Engineer: The target is single-stranded DNA-binding protein from Pseudomonadota.

Target sequence: MNIFIFTGNLGRDSEVRHLPNGTTVCGFSVAVTSGYGDKKKTSWVRCGLFGKRAEGQLPQYLIKGQKVAISGELTLDEWEKDGQKHSALKVNVDSLDLIGDKKPDEAPSQQQQAPQQQDQSNGFDSYDDDIPFN

Starting minibinder sequence: HHSSPEDEALLARLVAEYRREYDRLLRYFDGDFEKALNPLEALVFENVTRAREEDGDERLADLYWRAFSRVEDMAYREAARRAQ

In silico complex, binder last:
Amino acid sequence: MNIFIFTGNLGRDSEVRHLPNGTTVCGFSVAVTSGYGDKKKTSWVRCGLFGKRAEGQLPQYLIKGQKVAISGELTLDEWEKDGQKHSALKVNVDSLDLIGDKKPDEAPSQQQQAPQQQDQSNGFDSYDDDIPFN
Amino acid sequence: HHSSPEDEALLARLVAEYRREYDRLLRYFDGDFEKALNPLEALVFENVTRAREEDGDERLADLYWRAFSRVEDMAYREAARRAQ
């Protein structure tokens, strides 16, 4: 059994890419902070979300600063450089929950100013009431 | 006016540096590009953390991330070409 569970915040916006076999991958990095005061430490975990979960709406919410709760499979990649051993952590995401300051039923599109940006989209100045939209 | 020439020059140098390291890691992992990217991002974490925590320089931290993102995009494109 390989299950690693943690919470943290994205260090930057996630990136959606495609593997050579066509599989969609959403890659992102999570800052995991532990301790208090001068004992506070931050660790980085590279995460990958694959397939259908990466193809849905979830990646558009995986932006810089977003808090997440993740469970998945932990992998340690090891290599050697100049006689020294190095390692990097990676998690293949099985489950991901968005953790926010607001309830999910307050979807960002209703309460944020984002709808006003969309109202200024390409056609408003160019489309008079005399021009029908079919 | 929006793109600083200094930032673009630094970004280009960082991309070149990260590209060289990626190519070394790719050889180390026998062409497994996904494994090669993990150590490169770990290096970027060190640079980002130092920029933010020691220097208070969010702009530099973002340049490190942008440079990694470009190399990662290139790695996926190259992997796709090898698979055809």

Analyst: All structures and binding outcomes here are predictions from modeled complexes, not measurements.

Engineer: The first step changes the binder's H to P at position 2, F to H at position 45 and D to E at position 73. In which direction does that push binding?

Analyst: Upward, by prediction, so this becomes the current lead. In helix 2, H45 keeps the phenylalanine's packing against target S29 and W44 and adds a hydrogen bond to S29. Loop position 2 makes no lasting contact either way, and position 73 in helix 3 still only grazes target R17. The binder shifts, and its E72 loses a salt bridge to target R46. A ring that also hydrogen bonds plausibly helps, but this step cannot separate the mutations.

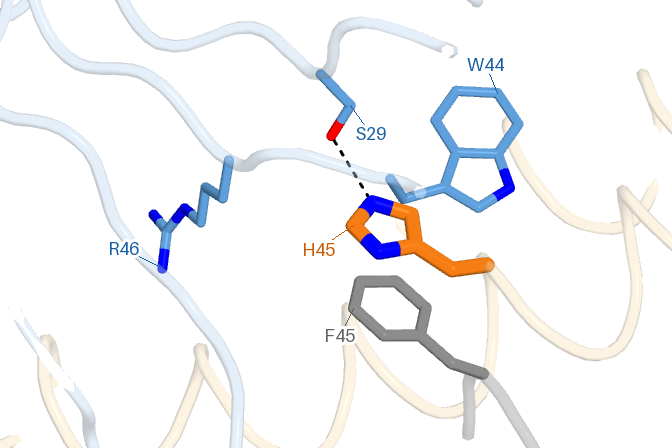
F to H at position 45, with the old side chain gray, the new one orange, and target S29, W44 and R46 blue. Each close-up shows one of several predicted models, with close polar atoms joined by dashes; the description keeps to bonds found in a majority of the models.

Engineer: Could R to Y at position 50 weaken the interaction with the target?

Analyst: Yes, it likely weakens it greatly. R50 in helix 2 has no stable target contact, yet the variant cannot be placed reliably on the target. The contacts don't explain this loss.

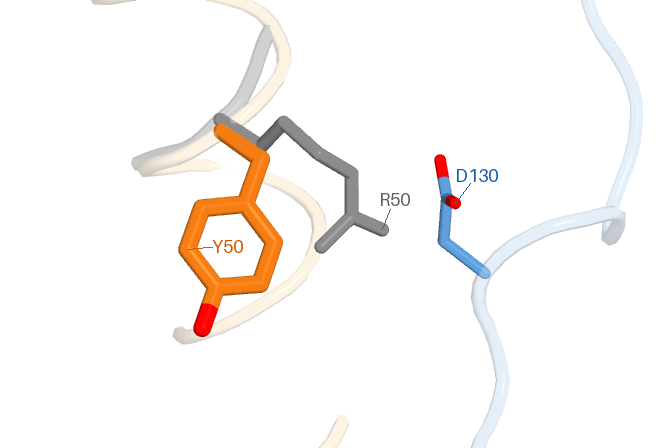
R to Y at position 50, overlaid on the earlier pose near target D130.

Engineer: Does E to V at position 21 make the binder bind better?

Analyst: No, it is predicted to bind far worse, with no dependable binding arrangement. E21 in helix 1 only brushes target K81 in the current lead. Valine removes a negative charge near that lysine and is less suited to helices, and either effect might matter.

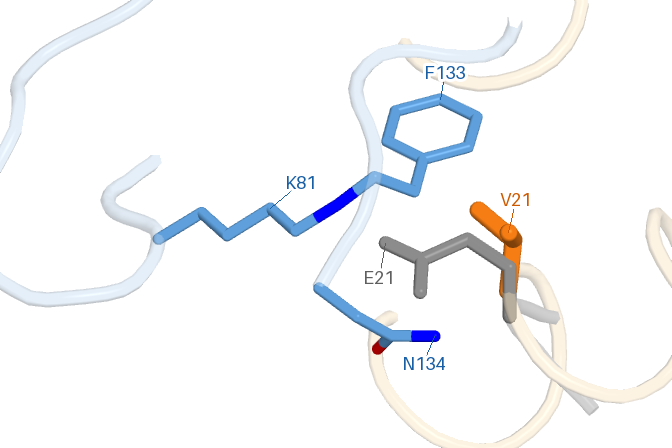
E to V at position 21, overlaid on the earlier pose near target K81, F133 and N134.

Engineer: Is a variant with Y to H at position 28, E to K at position 34 and E to F at position 73 going to bind worse?

Analyst: Yes, far worse in the prediction, and its placement is uncertain. In the current lead, Y28 in helix 1 rests against target W79 and E80 and hydrogen bonds to the E80 backbone. E34 in helix 2 lies against target L19, and E73 grazes target R17. A shorter histidine might not reach that backbone, but any of these mutations could be responsible.

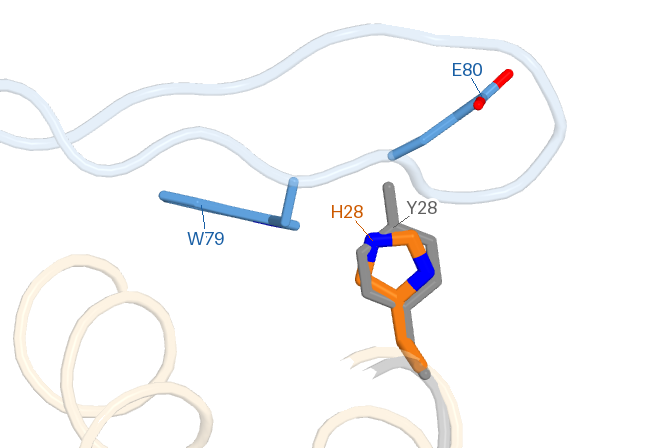
Y to H at position 28, overlaid on the earlier pose beside target W79 and E80.

Engineer: Which way does binding move with K to A at position 35, Y to W at position 64 and R to F at position 66?

Analyst: Sharply downward, as modeled. K35 in helix 2 only skims target D77, while Y64 and R66 in helix 3 have no persistent target partners. The variant gives no trustworthy complex, and such sparse contacts don't reveal why.

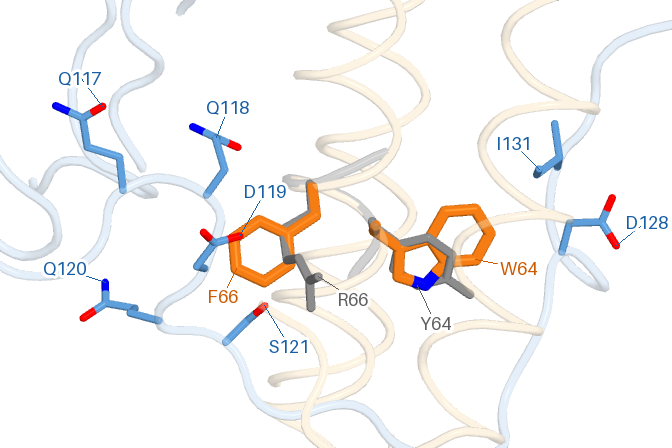
R to F at position 66 and Y to W at position 64, overlaid on the earlier pose near target Q117 through S121, D128 and I131.

Engineer: Could A to G at position 79 weaken the interaction?

Analyst: Yes, a large loss is expected, with no clear docking position. The binder's A79 in helix 3 makes only glancing contact with target P20. Glycine's flexibility may destabilize the helix here, which could matter more than that contact.

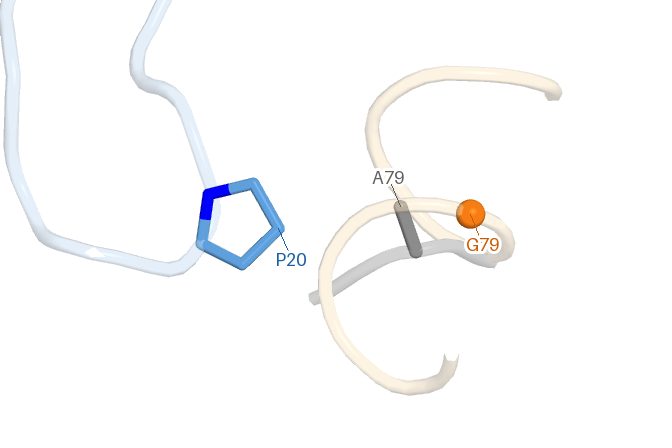
A to G at position 79, overlaid on the earlier pose beside target P20.

Engineer: Does H to M at position 45 improve binding?

Analyst: No, predicted binding is worse. In a shifted pose, methionine still packs against target S29 and W44 and also reaches R46, but the hydrogen bond to S29 is gone. This suggests that a polar ring suits the site better than extra nonpolar contact.

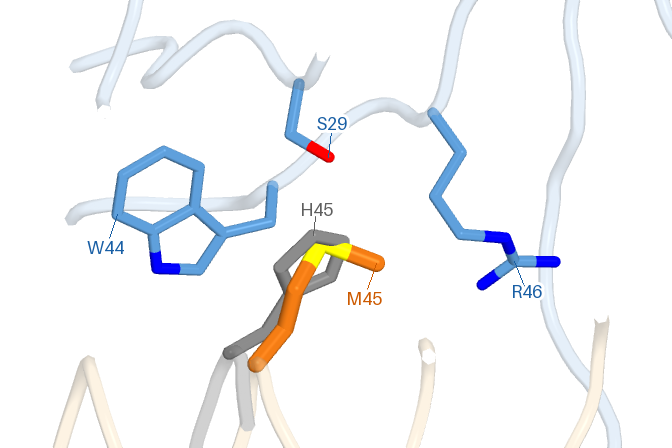
H to M at position 45, with target S29, W44 and R46.

Engineer: Is the variant with E to S at position 73 going to bind worse?

Analyst: No, it should bind better, and it becomes the current lead. Where glutamate only grazes target R17, serine hydrogen bonds to it. The pose adjusts, binder N38 settles against target K90, and binder E72 regains its salt bridge to target R46. A short, well-placed hydroxyl seems more useful here than a complementary charge that hardly engages.

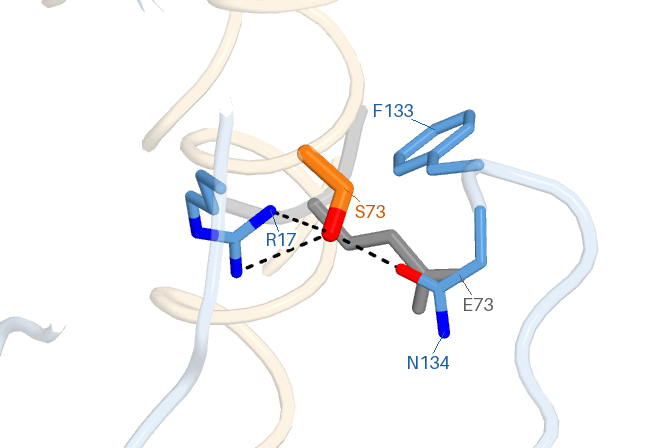
E to S at position 73, with target R17, F133 and N134.

Engineer: In which direction does W to F at position 65 push binding?

Analyst: Far downward, by prediction. W65 in helix 3 covers target G11, R12, S29 and W44, and the smaller ring no longer reaches S29. As the binder moves, its D30 gains a salt bridge to target K81 and its K35 meets target W79. However, it loses E21's salt bridge to target K81, E34's packing against target L19 and N38's hydrogen bond to target D77. The broad tryptophan ring may help seat the whole interface.

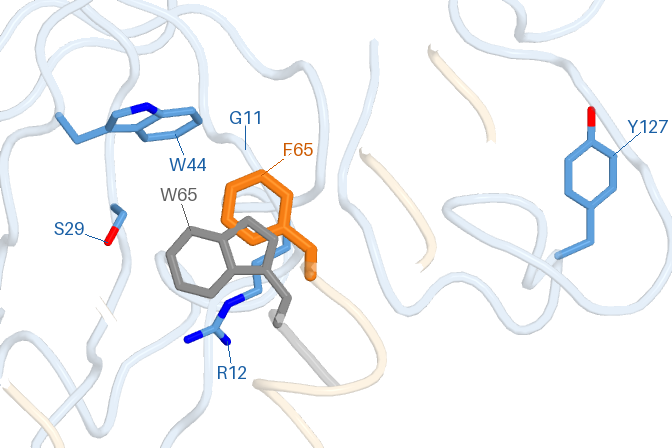
W to F at position 65, with target G11, R12, S29, W44 and Y127.

Engineer: Could R to E at position 24 weaken the interaction?

Analyst: Yes, it is predicted to weaken it severely, leaving no reliable placement. R24 in helix 1 sits near target K81, another positive charge, so that pairing alone would favor the reversal. One possibility is that arginine supports the binder's own helix, where E21 lies a turn away.

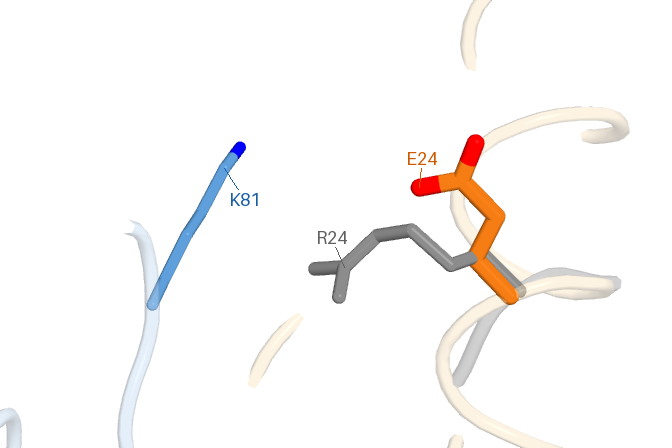
R to E at position 24, overlaid on the earlier pose beside target K81.

Engineer: Does E to N at position 34 make it bind better?

Analyst: No, computed binding stays about the same, so the current lead keeps E34. The pose shifts, and the shorter asparagine only brushes target L19. Neither glutamate's closer packing there nor its charge appears essential.

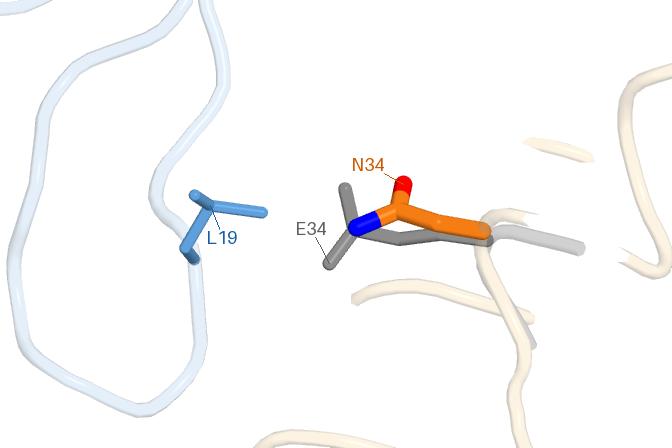
E to N at position 34, with target L19.

Engineer: Will it bind worse with R to Q at position 66, S to Q at position 69 and V to D at position 71?

Analyst: Yes, much worse in the model, with no convincing complex. All lie in helix 3, where R66 skims target I131, S69 hydrogen bonds to target E15, and V71 has no lasting target contact. Glutamine may be too long to keep serine's bond, or aspartate may disturb the binder's own packing. The step doesn't isolate a cause.

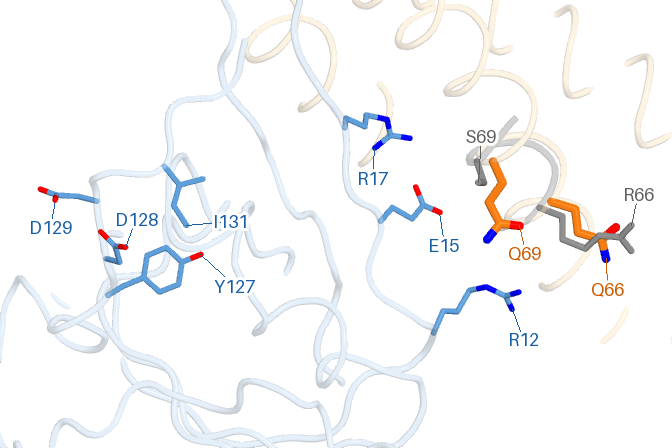
S to Q at position 69 and R to Q at position 66, with target residues including R12, E15, R17 and I131.

Engineer: Where do N to K at position 38, H to N at position 45 and S to Q at position 73 take binding?

Analyst: Steeply downward in the prediction, and the new contacts are uncertain. Each mutation replaces a hydrogen-bonding residue: N38 in helix 2 bonds to target D77, H45 to target S29, and S73 to target R17. Lysine might also repel target K90. The replacements are all polar, which hints that length and geometry matter, though none can be blamed alone.

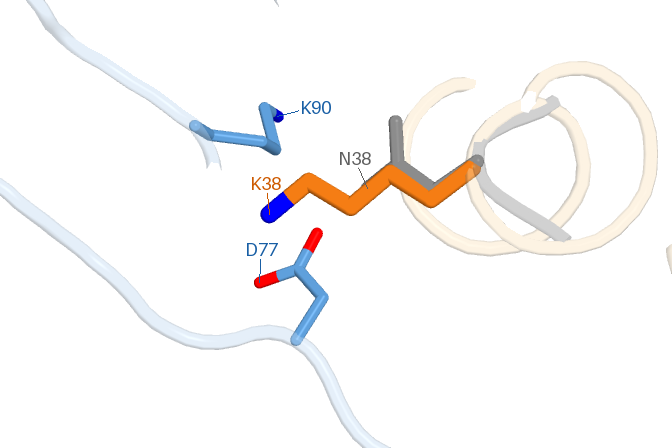
N to K at position 38, overlaid on the earlier pose beside target D77 and K90.

Engineer: Could S to H at position 69 weaken the interaction?

Analyst: Yes, the expected weakening is large, and the variant finds no well-defined seat. Serine hydrogen bonds to target E15, and a bulky ring may break that bond or crowd the site. That also fits the earlier loss involving glutamine here.

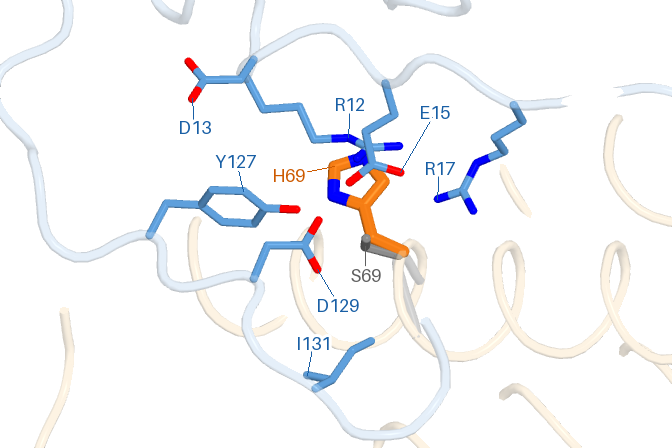
S to H at position 69, overlaid on the earlier pose near target residues including R12, D13, E15 and R17.

Engineer: Does R to F at position 52 give better binding?

Analyst: No, predicted binding is about equal, and the current lead stays. R52 in helix 2 hydrogen bonds to the backbone of target G11, whereas phenylalanine finds no steady partner. The pose shifts and binder Y28 gains packing against target E80, so the lost bond seems dispensable or compensated.

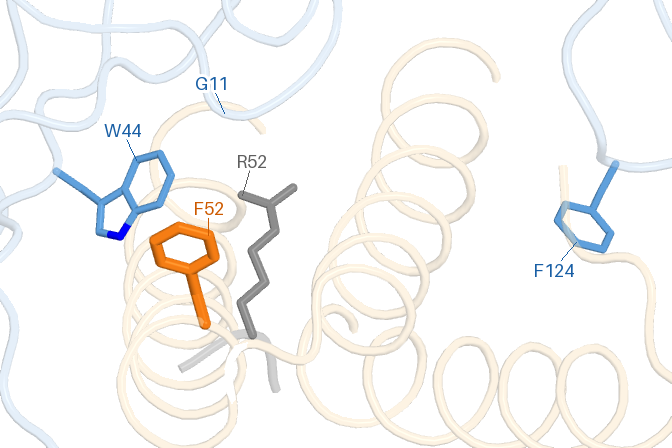
R to F at position 52, with target G11, W44 and F124.

Engineer: Is the variant with R to H at position 24 going to bind worse?

Analyst: Yes, worse as modeled. Histidine no longer engages target K81, and the binder moves. Its N38 gains a hydrogen bond to target R46 and contact with W79 but leaves K90. Its F68 meets target R12, while its E72 loses the salt bridge to target R46. Both replacements for R24 remove a like-charge pairing and still lose, so arginine may help indirectly, by maintaining the binder's shape or position.

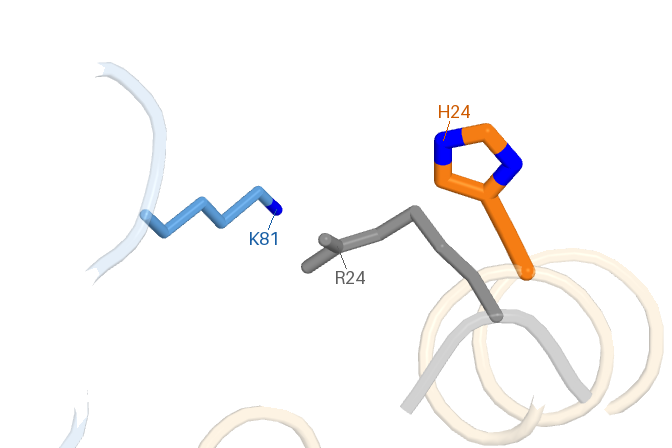
R to H at position 24, with target K81.

Engineer: In which direction does P to G at position 39 push binding?

Analyst: Strongly upward, by prediction, making this the current lead. P39 in helix 2 rests against target W79, which glycine hardly reaches. But the binder resettles, bringing its Y28 against target E80, F29 against target E78 and K35 against target D77, while R52 gives up its bond to the target G11 backbone. Removing the rigid proline ring may let the neighboring residues fit this target strand more closely.

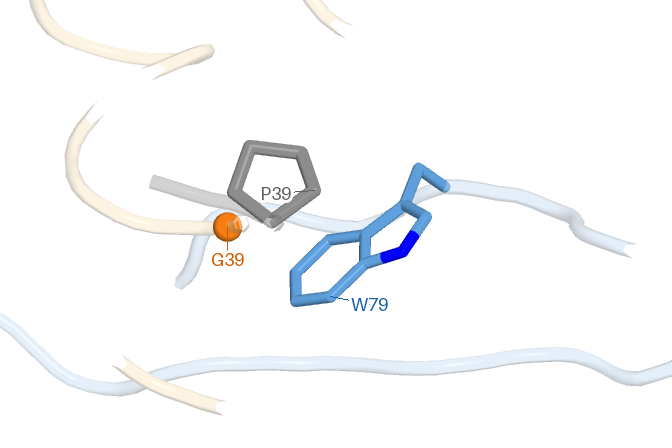
P to G at position 39, with target W79.

Engineer: Which design is best overall?

Analyst: That last lead, which carries H to P at position 2, P to G at position 39, F to H at position 45 and D to S at position 73. It is predicted to bind far better than the start, and its interface is modeled with confidence.

Final sequence: HPSSPEDEALLARLVAEYRREYDRLLRYFDGDFEKALNGLEALVHENVTRAREEDGDERLADLYWRAFSRVESMAYREAARRAQ

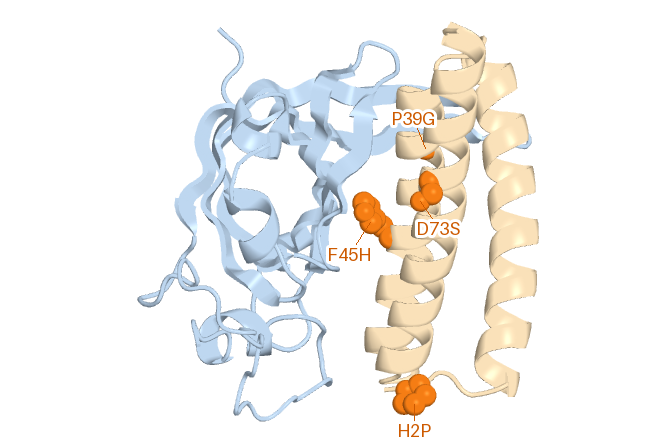
The whole final complex, with the target pale blue, the binder pale orange and the side chains that differ from the start as orange spheres.

Engineer: What does this target want from a binder?

Analyst: The predictions favor packing around the target's W44 and W79, bordered by well-placed polar groups. At target W44 and S29, they favor a large tryptophan at binder position 65 and a hydrogen-bonding histidine at 45. Along target D77 to K81, the binder's L25, Y28 and F29 cover W79, its N38 bonds to D77 and its E21 pairs with K81, with glycine preferred to proline at 39.

Small serines at binder positions 69 and 73 suit target E15 and R17. Acidic side chains meet the target's positive charges, with binder E41 and E72 at R46 and binder E58 and D62 at K64, although no step tests them. Binder positions 34 and 52 tolerate asparagine and phenylalanine, respectively.

The predictions argue against a smaller ring at 65, bulk at 69, methionine at 45, valine at 21 and glycine at 79. They also favor keeping the binder's R24 and R50: a residue with an awkward-looking target contact, or none, is not necessarily free to change.